Editing a minibinder against Si:ch1073-126c3.2

The target was Si:ch1073-126c3.2, from Polypteridae.

Target sequence: MLTWQISGGLLLYFFIRSNALIGFSLPDNCLPSSKDPQMVSEQLRNLTECTKEAIDTWDRRNVALVLSSAKRLMDLLENKQRAACNNIIPAQCDVPIPPSAGGLVCVTISNIRYCKPMCNRGYDFDFIRRSRIYEQCGEHTEYKWTTQYIGGQKLAICSKSSFPVAGAPSAYFPENEECQQVLQNQDLEKTIIDNFLKELKENGINGNHKMGYDCLICGSLPV

Starting binder sequence: MSEPEKVLNDPKKRLETFEHIKKILENNAGEFKSEEDIKDVLRNIFKRFEGSELFKEFFKDFLKKQKGELMSKAGRLFEEVISE

The two are predicted to dock like this:
């Protein structure tokens, strides 16, 4: 059964068990609306609102069932989104991990990958970053990402805060435009990347900008 | 009213923000090489509140109530910062 449509939709989730039986007119186990991102987004919003009405009747086992299914869909989407940014230079650098409730703006200059951590509005960095605008990876770092006591490829941590103080003003996404909303708006995404390139030049990083490798990577939504 | 003043005039938001600043100082304790590093952080935070007299009074009082060596030092250094 496809749990995607458990909110009382018309959907029949078991086509897998019956393909051979139908033979001449196979039911599509996926609704046509499942192929339209705008419709999927609308259906998820509606499902959330309807679940608010019913959730008090669910026991913890049913909450675990539904939560597990929702997480699988989120992982699928996040993996697809991050895959668009997996082609980086230098190729020896790992793909960095963006902060939850934030993102990374990444560019390559003179065979060095630079990434700027950013937090969504309503979040702030756990560590002071006012003068530490970016992290980097290249031959001089032995192709390991610089981090701020976090380790690995996770470059920053964003935590809920109503009044951010830890980062430079440019390290926060605009009001009402979280990382995911910036990804929906190509002009805004370009503006944020261009601002980072300008900041790199102001920090004395003047080299050959590798066009076509600029990327915005969004972190997971906070749980 | 400015965003800093809105935060300072809301007791819940004010406390949440001050606890967040305390957490930031504690997270960075290993990076402070001297008292001047701590003062630089406090100066930048004070600037973020636009030099507000309300921030001076509320944050000073908040720091006086905190326990521990780092917070005691931060309280003394903040007094120095607001006197500059």

All structures and binding effects described here are computed predictions that only experiments could confirm.

1. E3I changed a helix 1 glutamate that only grazed target Phe163. The design ranked about level with the parent sequence, the best so far, and the edit was dropped. Ile3 rested against Phe163 while binder Thr17 lost touch with that ring, so one contact may simply have replaced another.

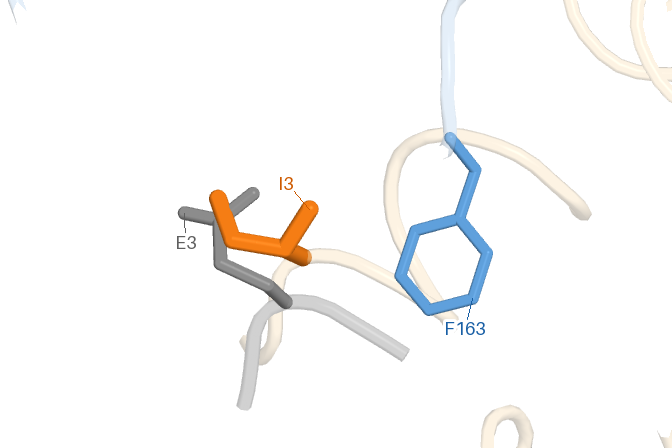
E3I beside target Phe163, with the old side chain in gray, the new one in orange and the target in blue. These views use one predicted model apiece and draw its polar contacts as dashes; the text goes by what most predictions agree on, which may be fewer bonds.

2. H20Y, V41L, N44Y and R48G were made together. On helix 2, His20 had hydrogen-bonded to target Asp124. On helix 3, Val41 had touched target Ile128, Asn44 had met target Arg130, and Arg48 had lain against target Phe163 and Val165 while hydrogen-bonding to the Pro164 backbone. The design ranked far worse and was discarded. The binder could not be placed reliably, leaving each edit's share of the loss unknown.

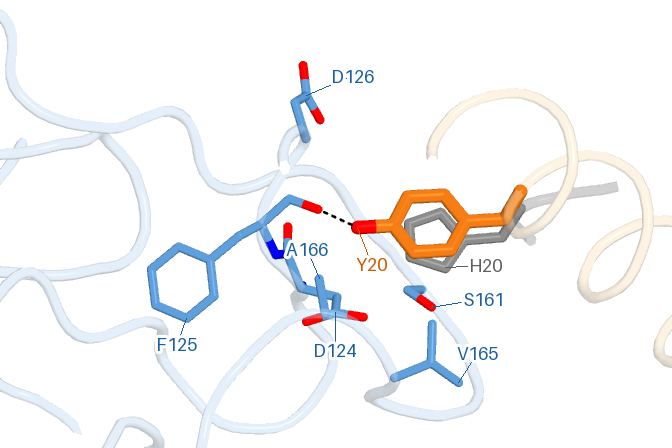
H20Y with target Asp124, Phe125, Asp126 and Ser161.

3. R48F alone replaced the arginine that had contacted target Phe163, Pro164 and Val165. Predicted affinity decreased sharply, and the parent sequence stayed. No dependable bound structure emerged. A phenyl ring offers nonpolar surface but cannot donate a hydrogen bond, so losing the link to the Pro164 backbone may have mattered.

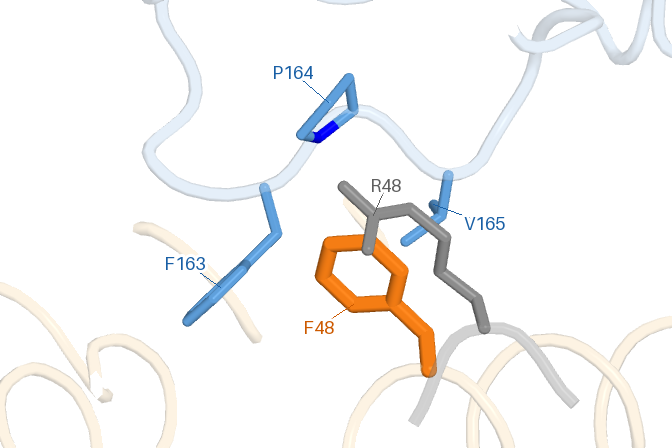
R48F with target Phe163, Pro164 and Val165.

4. E31Y altered a glutamate in the loop after helix 2 that had leaned on target Tyr149. The edit was predicted to be harmless but brought no gain and was not kept. Tyr31 preserved the contact and added a hydrogen bond to the Tyr149 backbone, which perhaps only made up for bonds to water given up in forming it.

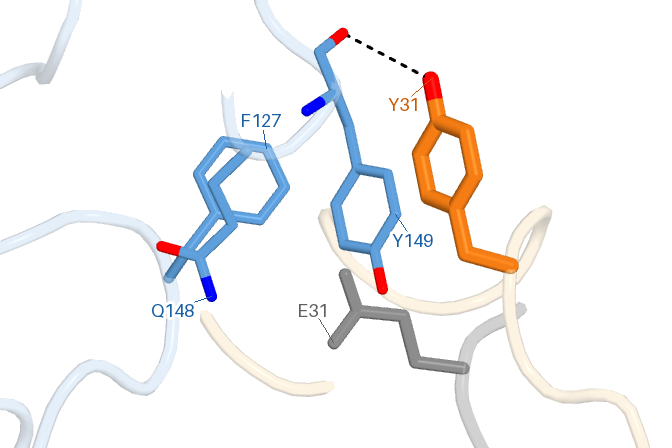
E31Y with target Phe127, Gln148 and Tyr149.

5. R48W put a larger ring in place of the arginine lying along target Phe163, Pro164 and Val165. By the model, this design was far less likely to bind, and it was set aside. Its position on the target was uncertain. Tryptophan can donate a hydrogen bond, but its rigid ring may be a poor substitute for arginine's flexible reach.

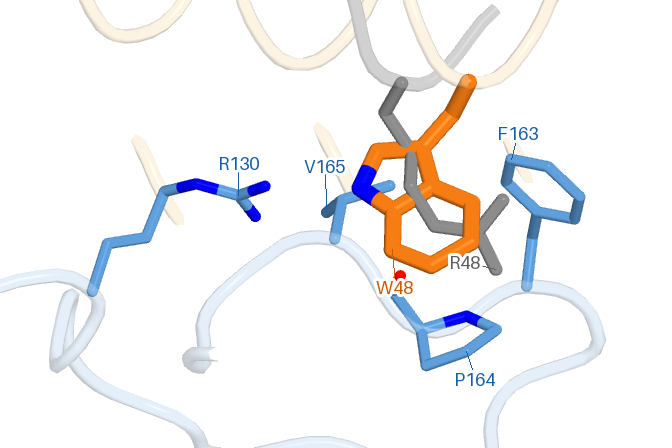
R48W with target Arg130, Phe163, Pro164 and Val165.

6. This design combined V7Y, E31Y, I45L and F49M. Binder Val7 and Phe49, on helices 1 and 3, had touched target Phe163, while Glu31 had met target Tyr149 and Ile45 target Val165. The modelled interaction got weaker, and no edit was retained. Each new residue kept its partner, and Tyr7 added a hydrogen bond to the target Ser162 backbone, but binder Arg48 lost contact with Phe163. The fit around that ring may have suffered, though no single edit could be blamed.

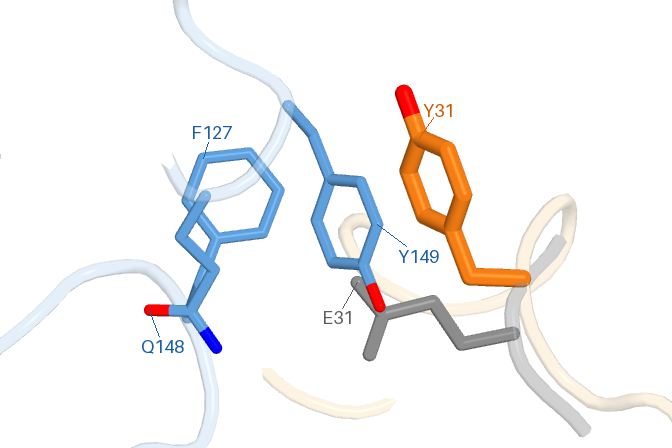
E31Y, one of the combined edits, with target Phe127, Gln148 and Tyr149.

7. E3R, I21L, I24V and R48E came as a group. Binder Glu3 and Ile21 had only brushed target Phe163 and Val165, respectively; Ile24 had touched target Ile128, and Arg48 had bonded to the target Pro164 backbone. Predicted affinity decreased, so the parent sequence stood. Glu48 formed a salt bridge with target Arg130, and Leu21 and Val24 made nonpolar contacts. However, the Pro164 bond was gone and Arg3 lay near the like charge of target Arg121, either of which might have outweighed the gains.

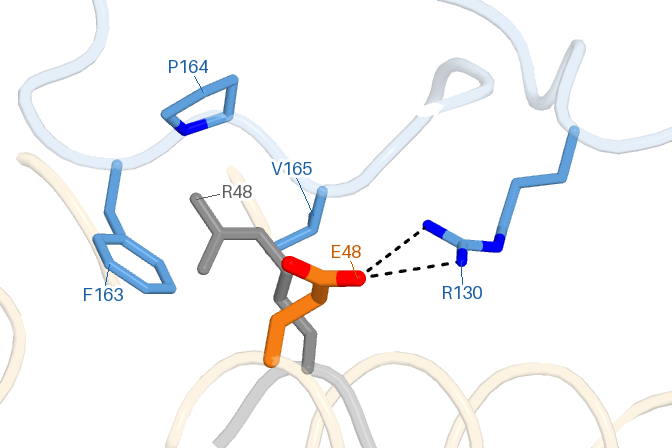
R48E with target Arg130, Phe163, Pro164 and Val165.

8. I24F enlarged a helix 2 residue that had sat against target Ile128. The edit was predicted to be very harmful and was rejected. With no reliable binding geometry, contacts could not explain the loss, although the ring may have been too bulky for the space between helix and target.

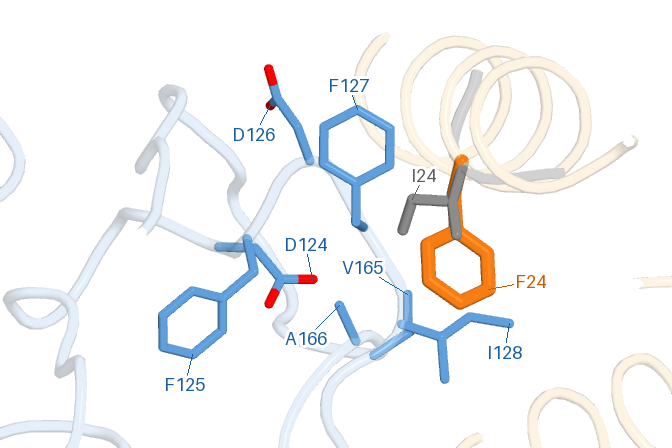
I24F with target Asp124 through Ile128, Val165 and Ala166.

9. F59M changed a helix 4 residue that had no lasting contact with the target. The design ranked better and became the parent sequence. Met59 made no lasting contact either. Elsewhere, binder Lys13 and Glu16 reached the target loop at Ser161 and Ser162, while binder His20 lost its hydrogen bond to target Asp124 and Arg48 its contact with target Phe163. The helices may have settled differently, but the contacts gave no direct explanation.

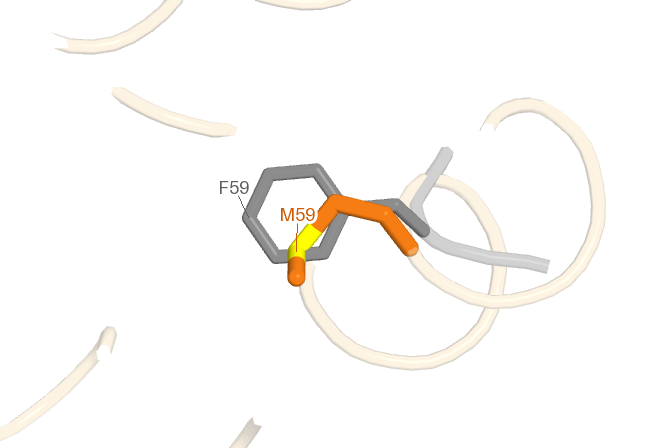
F59M, with no target residue near enough to be drawn.

10. N28Q lengthened a helix 2 side chain that had touched target Ile128 and hydrogen-bonded to its backbone. The modelled interaction got stronger, and the edit was carried forward. Gln28 kept the hydrogen bond and now lay against target Phe127 and Tyr149. Its extra methylene probably let it reach these rings without giving up the polar anchor.

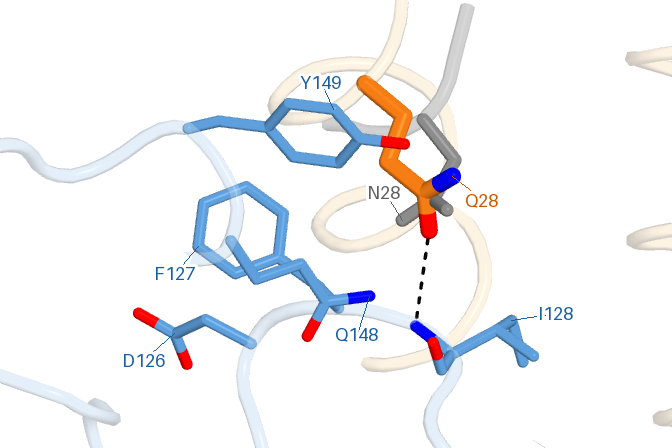
N28Q with target Phe127, Ile128 and Tyr149.

11. N44E put a negative charge on helix 3, where asparagine had touched target Ile128 and Arg130. Predicted affinity was essentially unchanged, and the parent sequence was retained. Glu44 kept those contacts, adding a salt bridge to Arg130 and a hydrogen bond to target Ser131. The cost of drawing a carboxylate out of water may have cancelled the benefit.

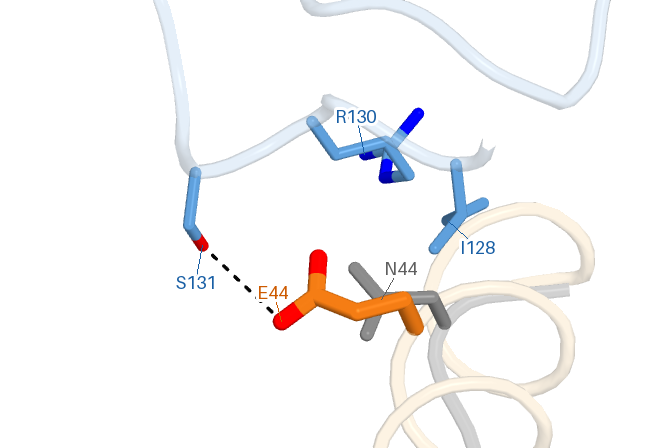
N44E with target Ile128, Arg130 and Ser131.

12. R48W was tried in the updated parent sequence, where Arg48 touched target Phe163 and Val165, bonded to the Pro164 backbone and sat near the positive charge of target Arg130. The design ranked worse, and arginine stayed. Trp48 spread across target Phe163, Pro164, Val165, Pro169 and Tyr172 and hydrogen-bonded to the Val165 and Gly167 backbones. Yet the Pro164 bond disappeared, as did the bond from binder His20 to the target Phe125 backbone. Those particular links may have been worth more than broader contact.

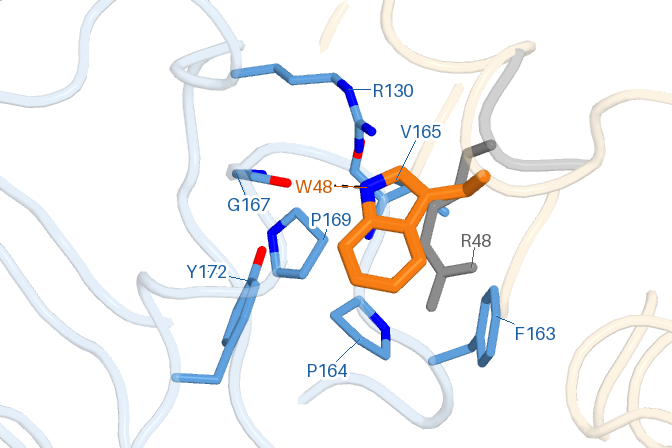
R48W with target Phe163, Pro164, Val165, Gly167, Pro169 and Tyr172.

13. E3I, V7F, N27F and Q28V made helices 1 and 2 more hydrophobic. Binder Glu3 and Val7 had touched target Phe163, while Asn27 and Gln28 had rested on target Phe127 and hydrogen-bonded to the backbones of target Asp126 and Ile128, respectively. The modelled interaction got much weaker, and the edits were abandoned. Binder Phe7 and Phe27 found aromatic partners, but Ile3 and Val28 made no persistent contact. Losing the backbone bonds was a plausible cause, though this design did not isolate it.

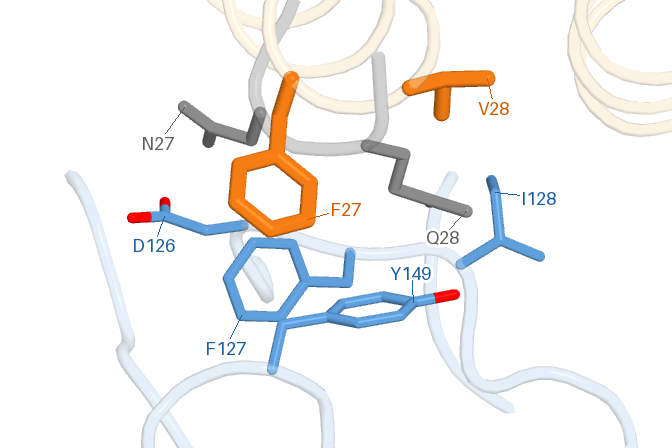
N27F and Q28V with target Asp126, Phe127, Ile128 and Tyr149.

14. H20R, Q28Y, N44E and K47E spanned helices 2 and 3. Binder His20 had touched target Asp124 and Ser161 and bonded to the Phe125 backbone. Gln28 had engaged target Phe127, Ile128 and Tyr149, Asn44 had met target Ile128 and Arg130, and Lys47 had lacked a regular partner. Predicted affinity increased, and this design became the parent sequence. Arg20 bonded to the Asp124 and Phe125 backbones and formed a salt bridge with target Asp126. Tyr28 preserved glutamine's contacts, Glu44 hydrogen-bonded to target Arg130 and Ser131, and Glu47 only skimmed Arg130. Better charge matching may have helped, but the credit could not be divided, and N44E alone had been neutral.

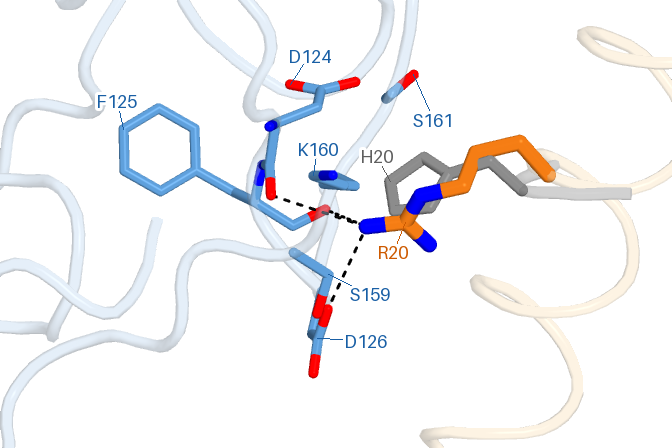
H20R with target Asp124, Phe125, Asp126 and Ser161.

15. V7I, I24V, Y28E and E31K were introduced together. Binder Val7 had touched target Phe163, Ile24 had covered target Asp126 through Ile128, Tyr28 had lain against target Phe127 and Tyr149, and Glu31 had also met Tyr149. The design was much less likely to bind, by the model, and was not adopted. Ile7 and Lys31 kept their partners, but Val24 lost Asp126, and Glu28 lost Tyr149 while still bonding to the Ile128 backbone. Binder Ile45 also parted from Ile128. Looser packing across this patch may have contributed.

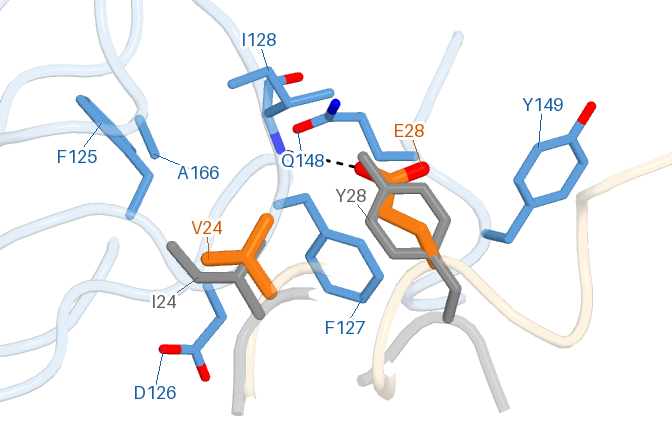
I24V and Y28E with target Asp126, Phe127, Ile128 and Tyr149.

16. E44Q removed the charge from a residue that had touched target Ile128 and hydrogen-bonded to target Arg130 and Ser131. The ranking hardly moved, and Glu44 was kept. Gln44 maintained those contacts, while binder Glu47 gained a salt bridge with Arg130. A charge at position 44 therefore seemed dispensable.

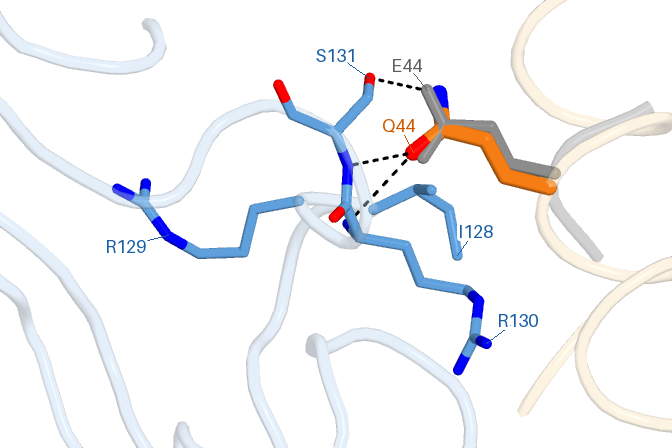
E44Q with target Ile128, Arg129, Arg130 and Ser131.

Design 14 was the best overall and ranked far better than the start, from which it differed by H20R, N28Y, N44E, K47E and F59M. Its interface was predicted with confidence.

Final binder sequence: MSEPEKVLNDPKKRLETFERIKKILENYAGEFKSEEDIKDVLREIFERFEGSELFKEFMKDFLKKQKGELMSKAGRLFEEVISE

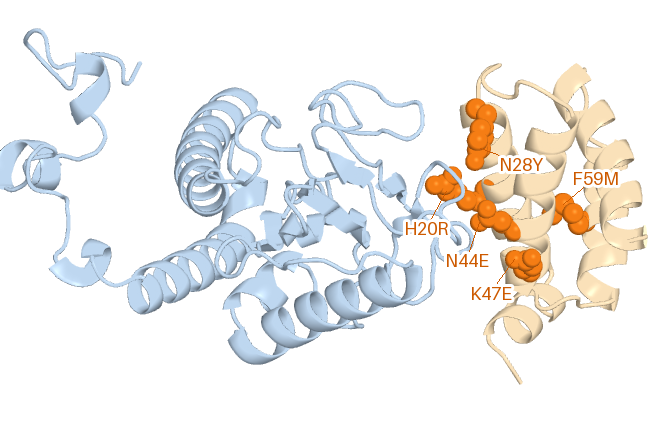
The final complex, with the target in pale blue, the binder in pale orange and side chains that differ from the start as orange spheres.

The predictions favored a binder that combined close nonpolar packing with hydrogen bonds to the target's backbone. Binder Pro4, Val7 and Phe49 gathered around target Phe163, while the aliphatic Ile21, Ile24, Val41 and Ile45 covered the patch formed by target Ile128 and Val165. Arginine was preferred at binder position 48, where it reached the target Pro164 backbone, and the best design also placed Arg20 near target Asp126 and kept Asn27 bonded to that residue's backbone. Position 28 did well with glutamine or tyrosine, which bonded to the target Ile128 backbone while touching Phe127 and Tyr149. Position 44 accepted an amide or an acid, and methionine was favored over phenylalanine at 59, outside the interface. The predictions argued against replacing Arg48 or putting phenylalanine at 24. Less certainly, because the edits came in groups, they also disfavored shrinking Ile24, placing an acid at 28, or trading the hydrogen bonds at 27 and 28 for purely nonpolar side chains.